# Designing a minibinder against TATA-binding protein-associated factor 172-like

This site on TATA-binding protein-associated factor 172-like, from Euteleostomi, poses a problem of mixed chemistry. Its largely helical surface sets aliphatic and aromatic side chains among glycines and charged groups, and a 72-residue minibinder has to accommodate them all. Every structure and outcome here is computed, and none rests on a binding measurement.

Target sequence: MNETGVHKTVDVLLKLLTQEQWEVRHGGLLGIKYALAVRQDVINTLLPKVLTRIIEGLQDLDDDVRAVAAASLVPVVESLVYLQTQKVNIFAFFSYRAFYICCVAC

Starting binder: GKMEIIIEIIKLLKKINPKDAAIFDELEKLLKENPGDEEVMENVVAILQGIKNEVKKPPKELEELFEKAKKA

Here is the predicted structure of the unmutated complex.
């Protein structure tokens, strides 16, 4: 029973990210942005599912999709350390996290 | 009930922002496939609230529906 309501919701939104129409990919990332923003309490459990797709969105052909993918990373900054399967970049994340939190929270 | 109120919120948001209809359709489908799941309903309401907060002039009806959904 590791499927919670927020995971069901995110799974639905992830399906939109692989569609041909840019409007659909944009909507999926917009939903993911808000899901991450409003459920920061469980963001650690969501990031393994969404982070690769967000990074792919940063490379989308459409400018609006790239913009919303970038916006969805704002709630992610604090949790990037959890998603490193590679252990070597923790100090870079501390510097990045401190800057991002200062800019967003203020 | 609460799900019916959330579906009305979705209808209004689709009228306001039709280019994002796909997210609203998938959220509606999720609600209908998971009736009685309070966490799904709460998560959907929270996402819709976030989207509503980016609308420049939300209609009064939309604000009233969110208040109703919180009470239900």
């Amino acid at each position: 029973m590791n499927e919670t309501g927020v995971h069901k919701t995110v799974d639905v939104l992830l399906k939109l990210l692989t569609q041909e129409q840019w409007e659909v990919r944009h909507g999926g990332l917009l939903g993911i942005k808000y899901a991450l923003a409003v459920r920061q309490d469980v963001i650690n459990t969501l990031l393994p599912k969404v982070l690769t797709r967000i990074i792919e969105g940063l490379q989308d052909l459409d400018d609006d999709v790239r913009a919303v993918a970038a916006a969805s990373l704002v709630p992610v900054v604090e949790s990037l350390v959890y998603l490193q399967t590679q252990k070597v970049n923790i100090f870079a994340f501390f510097s990045y996290r401190a800057f991002y939190i200062c800019c967003v929270a203020c | 009930g609460k799900m019916e109120i959330i579906i009305e919120i979705i209808k209004l948001l689709k009228k306001i922002n039709p280019k994002d209809a796909a997210i609203f359709d998938e959220l509606e489908k999720l609600l209908k496939e998971n009736p009685g799941d309070e966490e799904v309903m709460e998560n959907v309401v929270a996402i819709l609230q976030g989207i509503k907060n980016e609308v420049k002039k939300p209609p009064k009806e939309l604000e009233e529906l969110f208040e109703k959904a919180k009470k239900a």

Each variant is built on the current lead, initially the starting binder, and compared with it. Residues belong to the binder unless marked as the target's.

## 1. E26R

Glu26, in helix 2, packs against target Val12 and Leu16. What E26R does to predicted binding is reduce it sharply. No reliable binding mode emerges, perhaps because a long cationic side chain is unwelcome near target Lys15.

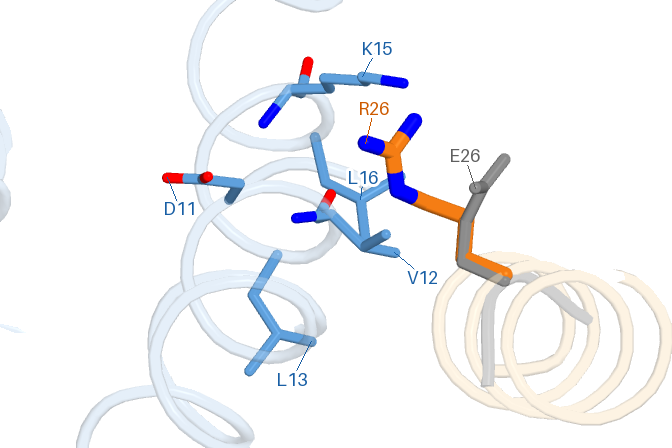
E26R overlaid on the earlier pose near target Val12, Lys15 and Leu16, with the old side chain gray, the new one orange and target residues blue. Each close-up shows one of several predicted models, with close polar atoms joined by dashes; the discussion ignores those that don't recur across predictions.

## 2. K19I

Lys19, in a loop, only grazes target Trp22, Glu23 and His26. K19I likely favors complex formation. Ile19 packs against target Trp22, whose indole ring plausibly suits a branched hydrocarbon better than a flexible, charged chain. This variant becomes the current lead.

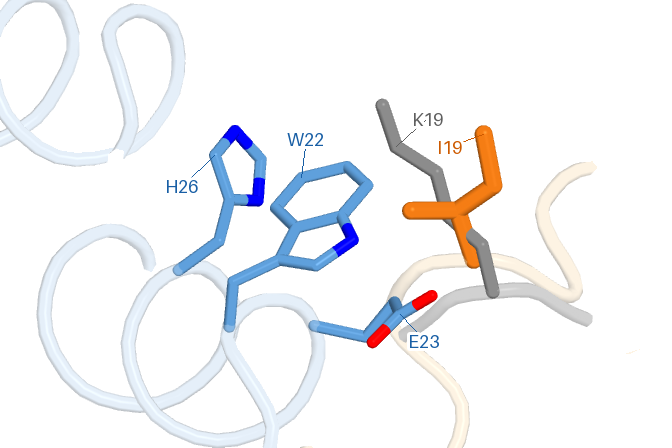
K19I beside target Trp22, Glu23 and His26.

## 3. D20A, E26D, G50M and I51E

Asp20 hydrogen-bonds to target His26 and rests on target Gly27, while Glu26 covers target Val12 and Leu16. In helix 3, the Gly50 backbone hydrogen-bonds to target Tyr34, and Ile51 packs against target Leu30 and Tyr34. If we introduce all four substitutions, we expect much looser binding. The complex cannot be modelled convincingly. Losing a hydrogen bond or burying a carboxylate could be responsible, but neither is isolated.

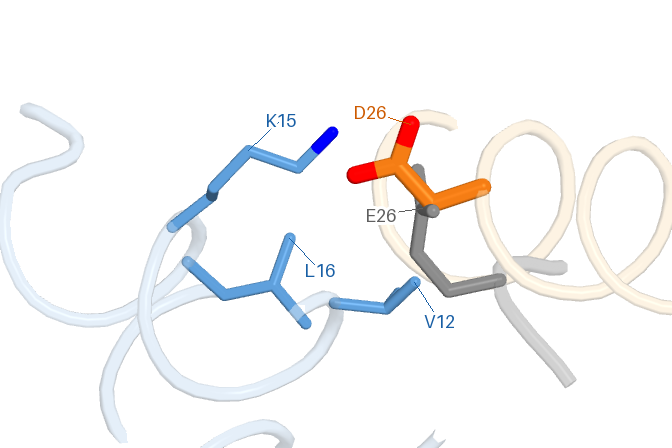
E26D near target Val12, Lys15 and Leu16.

## 4. A46S

Ala46, in helix 3, lies against target Val38. A46S does essentially nothing to predicted binding. Ser46 keeps that contact, and its hydroxyl appears to add nothing useful. The current lead stays.

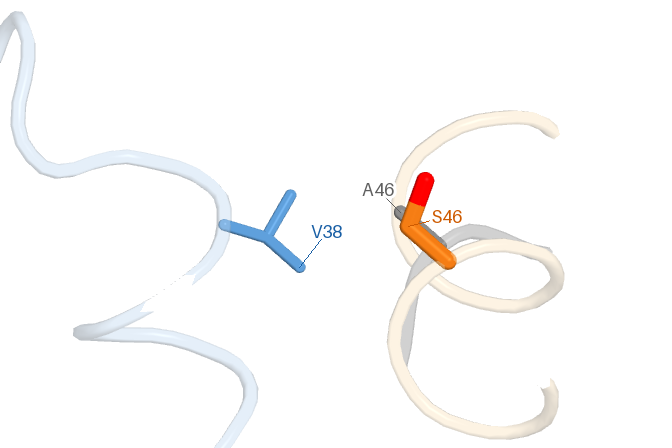
A46S beside target Val38.

## 5. L27N

Leu27, in helix 2, makes only glancing contact with target Thr9 and Leu13. L27N likely disfavors complex formation strongly. Asn27 still brushes target Thr9, but Glu39 loses its hydrogen bond to the target Gly5 backbone. Leucine may support the binder's own helical packing in a way that a polar amide cannot.

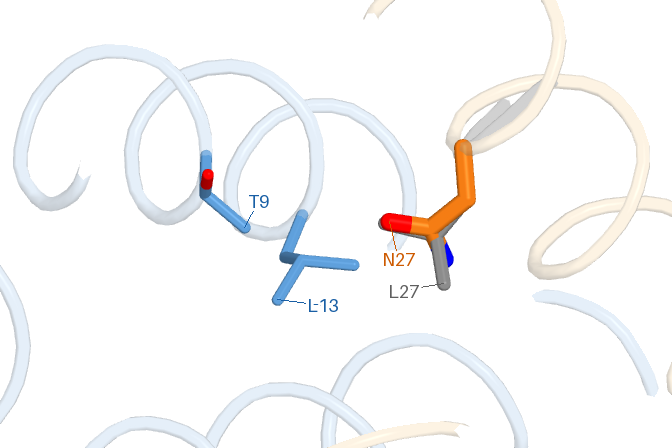
L27N near target Thr9 and Leu13.

## 6. E54M

Glu54, in helix 3, forms a salt bridge with target Lys33 and both hydrogen-bonds to and packs against target Tyr34. With E54M, we expect looser binding. Met54 contacts target Leu30 and Tyr34, but this nonpolar packing apparently fails to repay the two lost polar interactions.

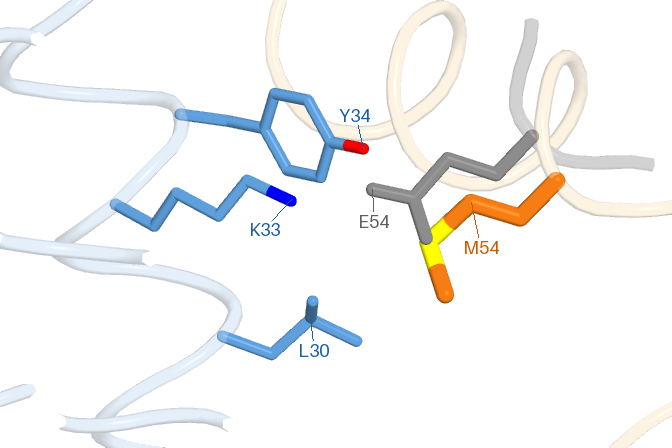
E54M among target Leu30, Lys33 and Tyr34.

## 7. A46Y

The Ala46 methyl group meets target Val38. The predicted effect of A46Y is to reduce binding. Tyr46 touches the same valine and finds no further partner, suggesting that its ring only adds bulk where space is limited.

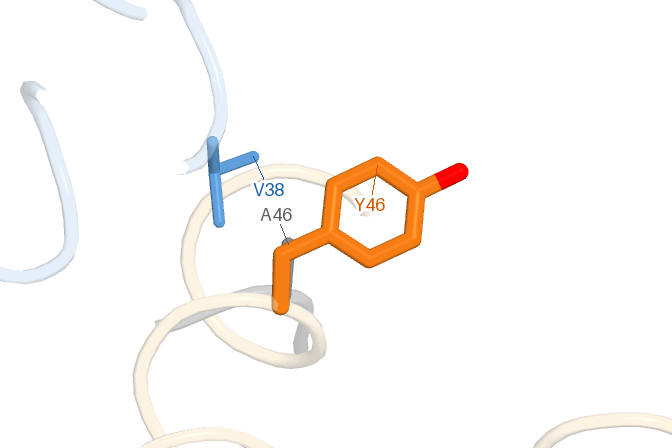
A46Y beside target Val38.

## 8. I19A

Ile19 rests against target Trp22. I19A likely disfavors complex formation. Ala19 merely skims target Glu23, and Asp20 loses its hydrogen bond to target His26, although Leu30 gains contact with target Val12. A methyl group seems too short to reach the indole and steady the loop.

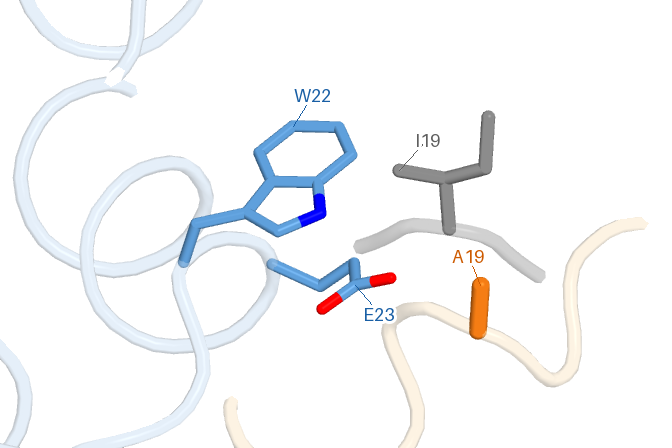
I19A near target Trp22 and Glu23.

## 9. A46G

Ala46 packs against target Val38. If we introduce A46G, the models predict much tighter binding. Gly46 hardly meets the valine, while Asp20 gains a hydrogen bond to the target Gly27 backbone. Given the serine and tyrosine results, removing the side chain may let the binder settle closer, outweighing glycine's usual cost in a helix. This variant becomes the current lead.

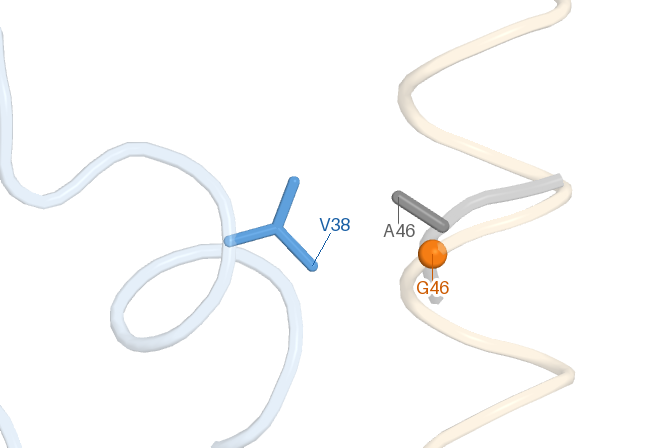
A46G beside target Val38.

## 10. E39L

Glu39, in helix 3, hydrogen-bonds to the backbone of target Gly5 and Val6, packs on that glycine and forms a salt bridge with target Arg39. E39L greatly reduces predicted binding. Leu39 retains only a faint contact with target Gly5, presumably because a hydrocarbon can satisfy neither backbone amides nor a positive charge.

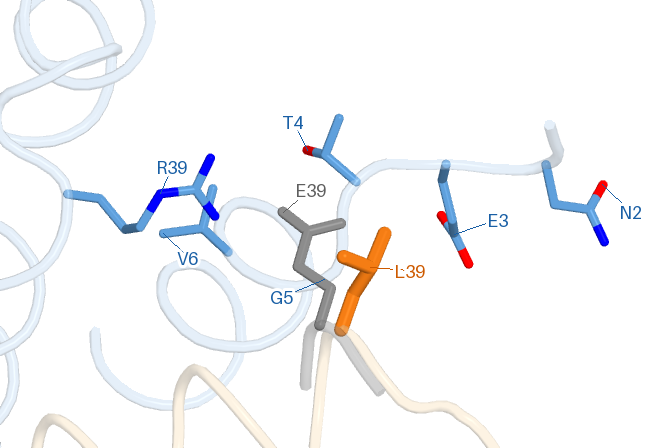
E39L near target Gly5, Val6 and Arg39.

## 11. E39Q

Glu39 links the target Gly5 and Val6 backbone with target Arg39. E39Q likely disfavors complex formation. Gln39 keeps the hydrogen bond to target Gly5 but loses the other one and the salt bridge. The penalty is smaller than with leucine, suggesting that polarity recovers part of what the carboxylate supplies.

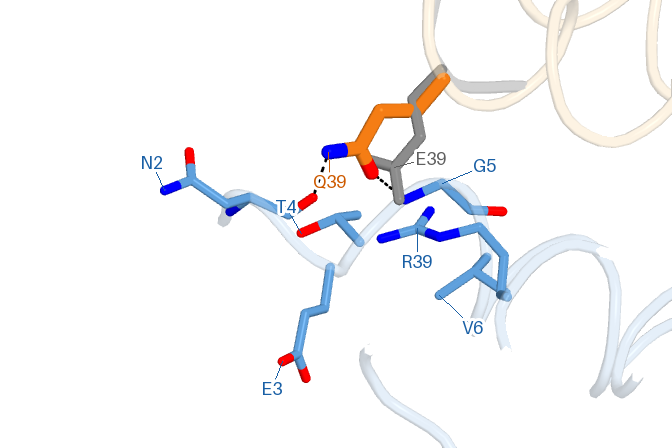
E39Q near target Gly5, Val6 and Arg39.

## 12. D20E, I23L, E26I and L30K

Asp20 hydrogen-bonds to target His26 and Gly27. Along helix 2, Ile23 contacts target Leu13, Gly27 and Gly31, Glu26 contacts target Val12 and Leu16, and Leu30 contacts target Thr9. With these four substitutions, we expect far looser binding. No dependable pose is found, and the loss cannot be assigned to any one change.

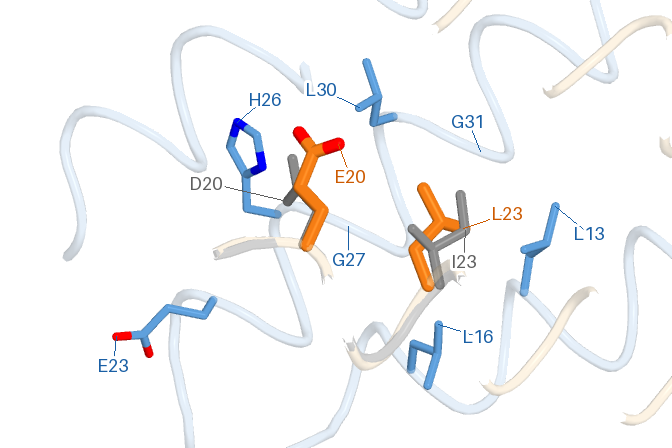
I23L and D20E overlaid on the earlier pose near target Leu13, His26, Gly27 and Gly31.

## 13. I23L, V40I, I51L and K52L

Ile23 lies against target Leu13, Gly27 and Gly31, Val40 against target Gly5, and Ile51 against target Leu30 and Tyr34. Lys52 has no persistent partner on the target. Together, these substitutions improve predicted binding.

Leu23 trades target Leu13 for target Leu30. Ile40 and Leu51 keep their predecessors' partners, Leu52 stays out of the interface, and Asp37 loses its salt bridge with target Lys8. Better nonpolar fit is a plausible cause, though no single substitution can be credited. All four pass into the current lead.

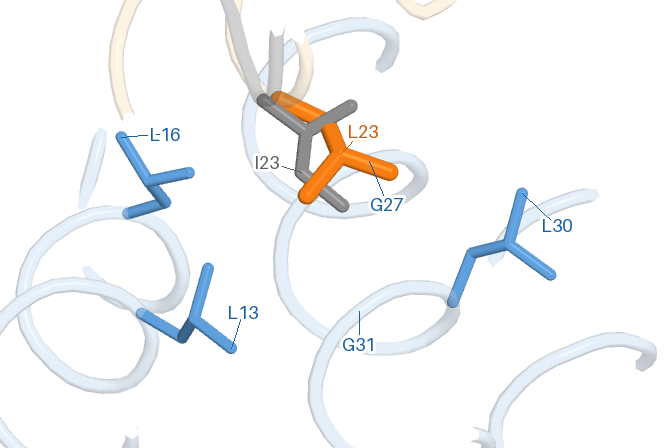
I23L among target Leu13, Gly27, Leu30 and Gly31.

## 14. E26Q

Glu26 packs against target Val12 and Leu16. E26Q likely leaves complex formation unaffected, and the current lead is kept. Gln26 holds on to target Val12 alone. Negative charge seems dispensable here, so arginine's penalty probably reflects its length or positive charge.

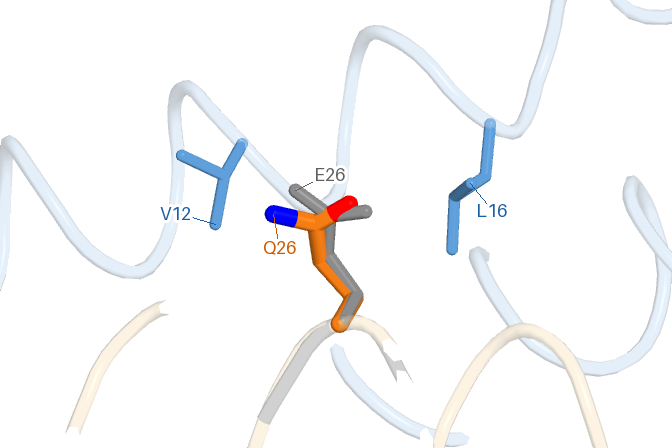
E26Q beside target Val12 and Leu16.

## 15. N34K

Asn34, in a loop, hydrogen-bonds to target Lys8. If we introduce N34K, we expect binding to hold steady. Lys34 makes no lasting target contact, suggesting that the original bond contributes little, as is common where water competes. The substitution is not carried forward.

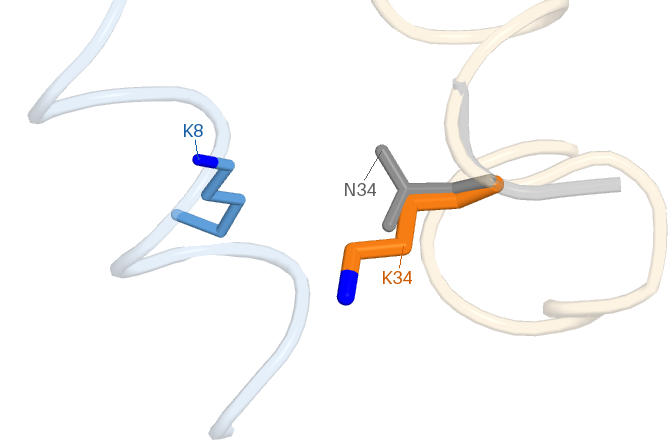
N34K near target Lys8.

## 16. D20Q, E26W, G50M and L51W

Asp20 hydrogen-bonds to target His26 and Gly27, and Glu26 covers target Val12 and Leu16. Gly50 and Leu51 both meet target Tyr34, with Leu51 also reaching target Leu30. This variant sharply reduces predicted binding.

Gln20 keeps only the bond to target His26, and Trp51 only the contact with target Tyr34. Trp26 extends to target Lys15, and Met50 packs on target Tyr34, Ala37 and Val38 but lacks the backbone hydrogen bond. Ile19 loses target Trp22, and Leu23 loses target Leu30. The combined bulk may hold the surfaces apart despite the new contacts.

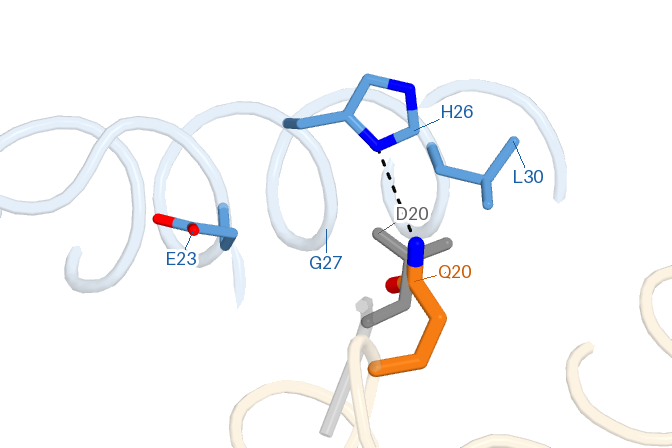
D20Q near target Glu23, His26, Gly27 and Leu30.

## 17. A22D, L30I, N43G and G46S

Ala22 touches target Val24, and Leu30 touches target Thr9 and Val12. Asn43 packs on target Val6 and Arg39 and hydrogen-bonds to the latter, while Gly46 skims target Val38. These substitutions likely disfavor complex formation strongly.

The binder shifts position. Asp22 now hydrogen-bonds to target His26, and Asp20 bonds to target Tyr34 instead. Ile19 leaves target Trp22, Ile30 retains only target Val12, and Gly43 and Ser46 make slight contact at most. Competition between the aspartates or loss of the Asn43 side chain might drive the shift, but the effects are inseparable.

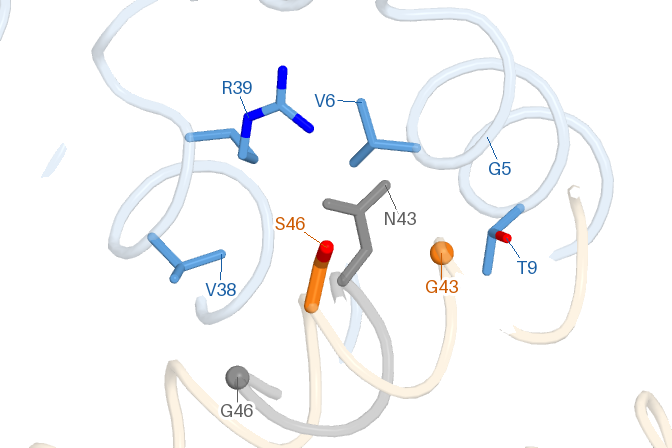
N43G and G46S near target Val6, Val38 and Arg39.

## 18. L23K

Leu23 packs over target Gly27, Leu30 and Gly31. With L23K, we expect much looser binding. No credible complex is obtained. The two glycines leave a shallow patch suited to hydrocarbon, where burying an ammonium group is probably costly.

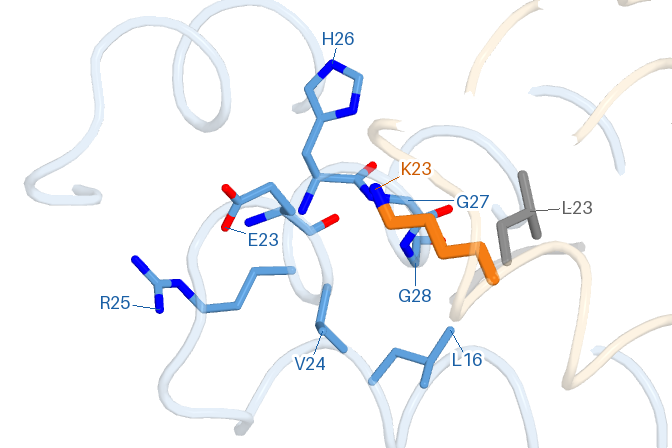
L23K overlaid on the earlier pose near target Leu16, His26 and Gly27.

## 19. I19K, E26I, V45I and G50V

Ile19 packs against target Trp22 and Glu23, and Glu26 against target Val12 and Leu16. Val45 has no stable target contact, and the Gly50 backbone hydrogen-bonds to target Tyr34. This combination greatly reduces predicted binding. The pose is too uncertain to interpret. Restoring Lys19 undoes an earlier gain and Val50 may crowd the tyrosine, but the individual shares are unknown.

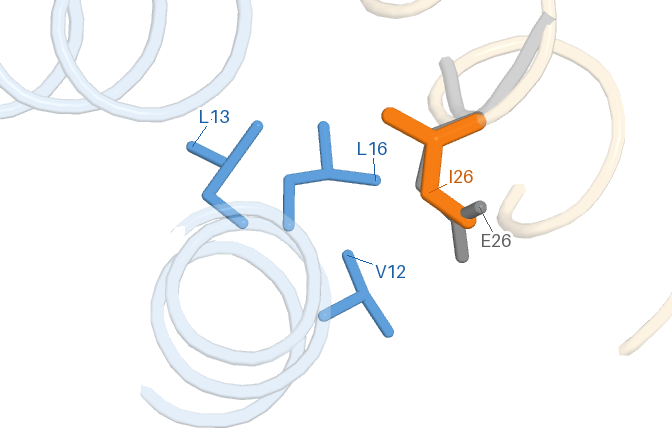
E26I near target Val12, Leu13 and Leu16.

## The resulting design

The best design is variant 13, which carries K19I, I23L, V40I, A46G, I51L and K52L. It is predicted to bind far better than the starting binder, and its interface is modelled with confidence.

Final binder: GKMEIIIEIIKLLKKINPIDAALFDELEKLLKENPGDEEIMENVVGILQGLLNEVKKPPKELEELFEKAKKA

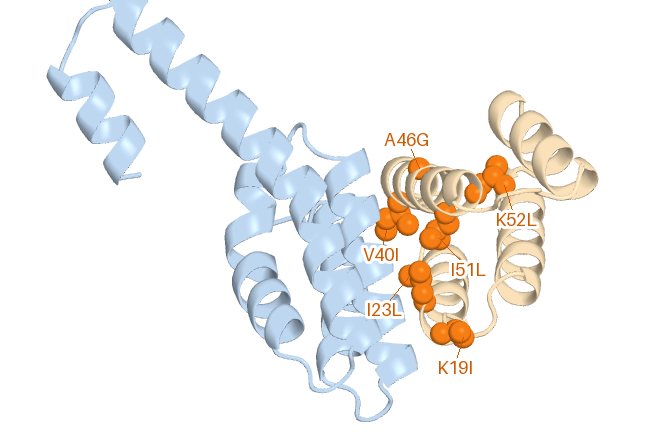
The final complex, with the target pale blue, the binder pale orange and side chains that differ from the start as orange spheres.

## What this target wants from a binder

The predictions favor aliphatic side chains at position 19, against target Trp22, and at position 23, over target Gly27 and Gly31. Leu27 appears to matter despite its slight contact. Ile47 and Leu51 cover target Tyr34, though neither is tested alone.

They also favor two carboxylates: Glu39 for the target Gly5 and Val6 backbone and Arg39, and Glu54 for target Lys33 and Tyr34. Asp20, Asn43 and Gly50 supply further hydrogen bonds. Every variant replacing one of these three fares much worse, but always alongside other substitutions.

Opposite target Val38, glycine is the preferred residue at position 46. Position 26 tolerates glutamine, and position 34 tolerates lysine. The predictions argue against positive charge at 23 or 26, lysine or alanine at 19, a polar amide at 27, an aromatic ring at 46, and neutral replacements for Glu39 or Glu54.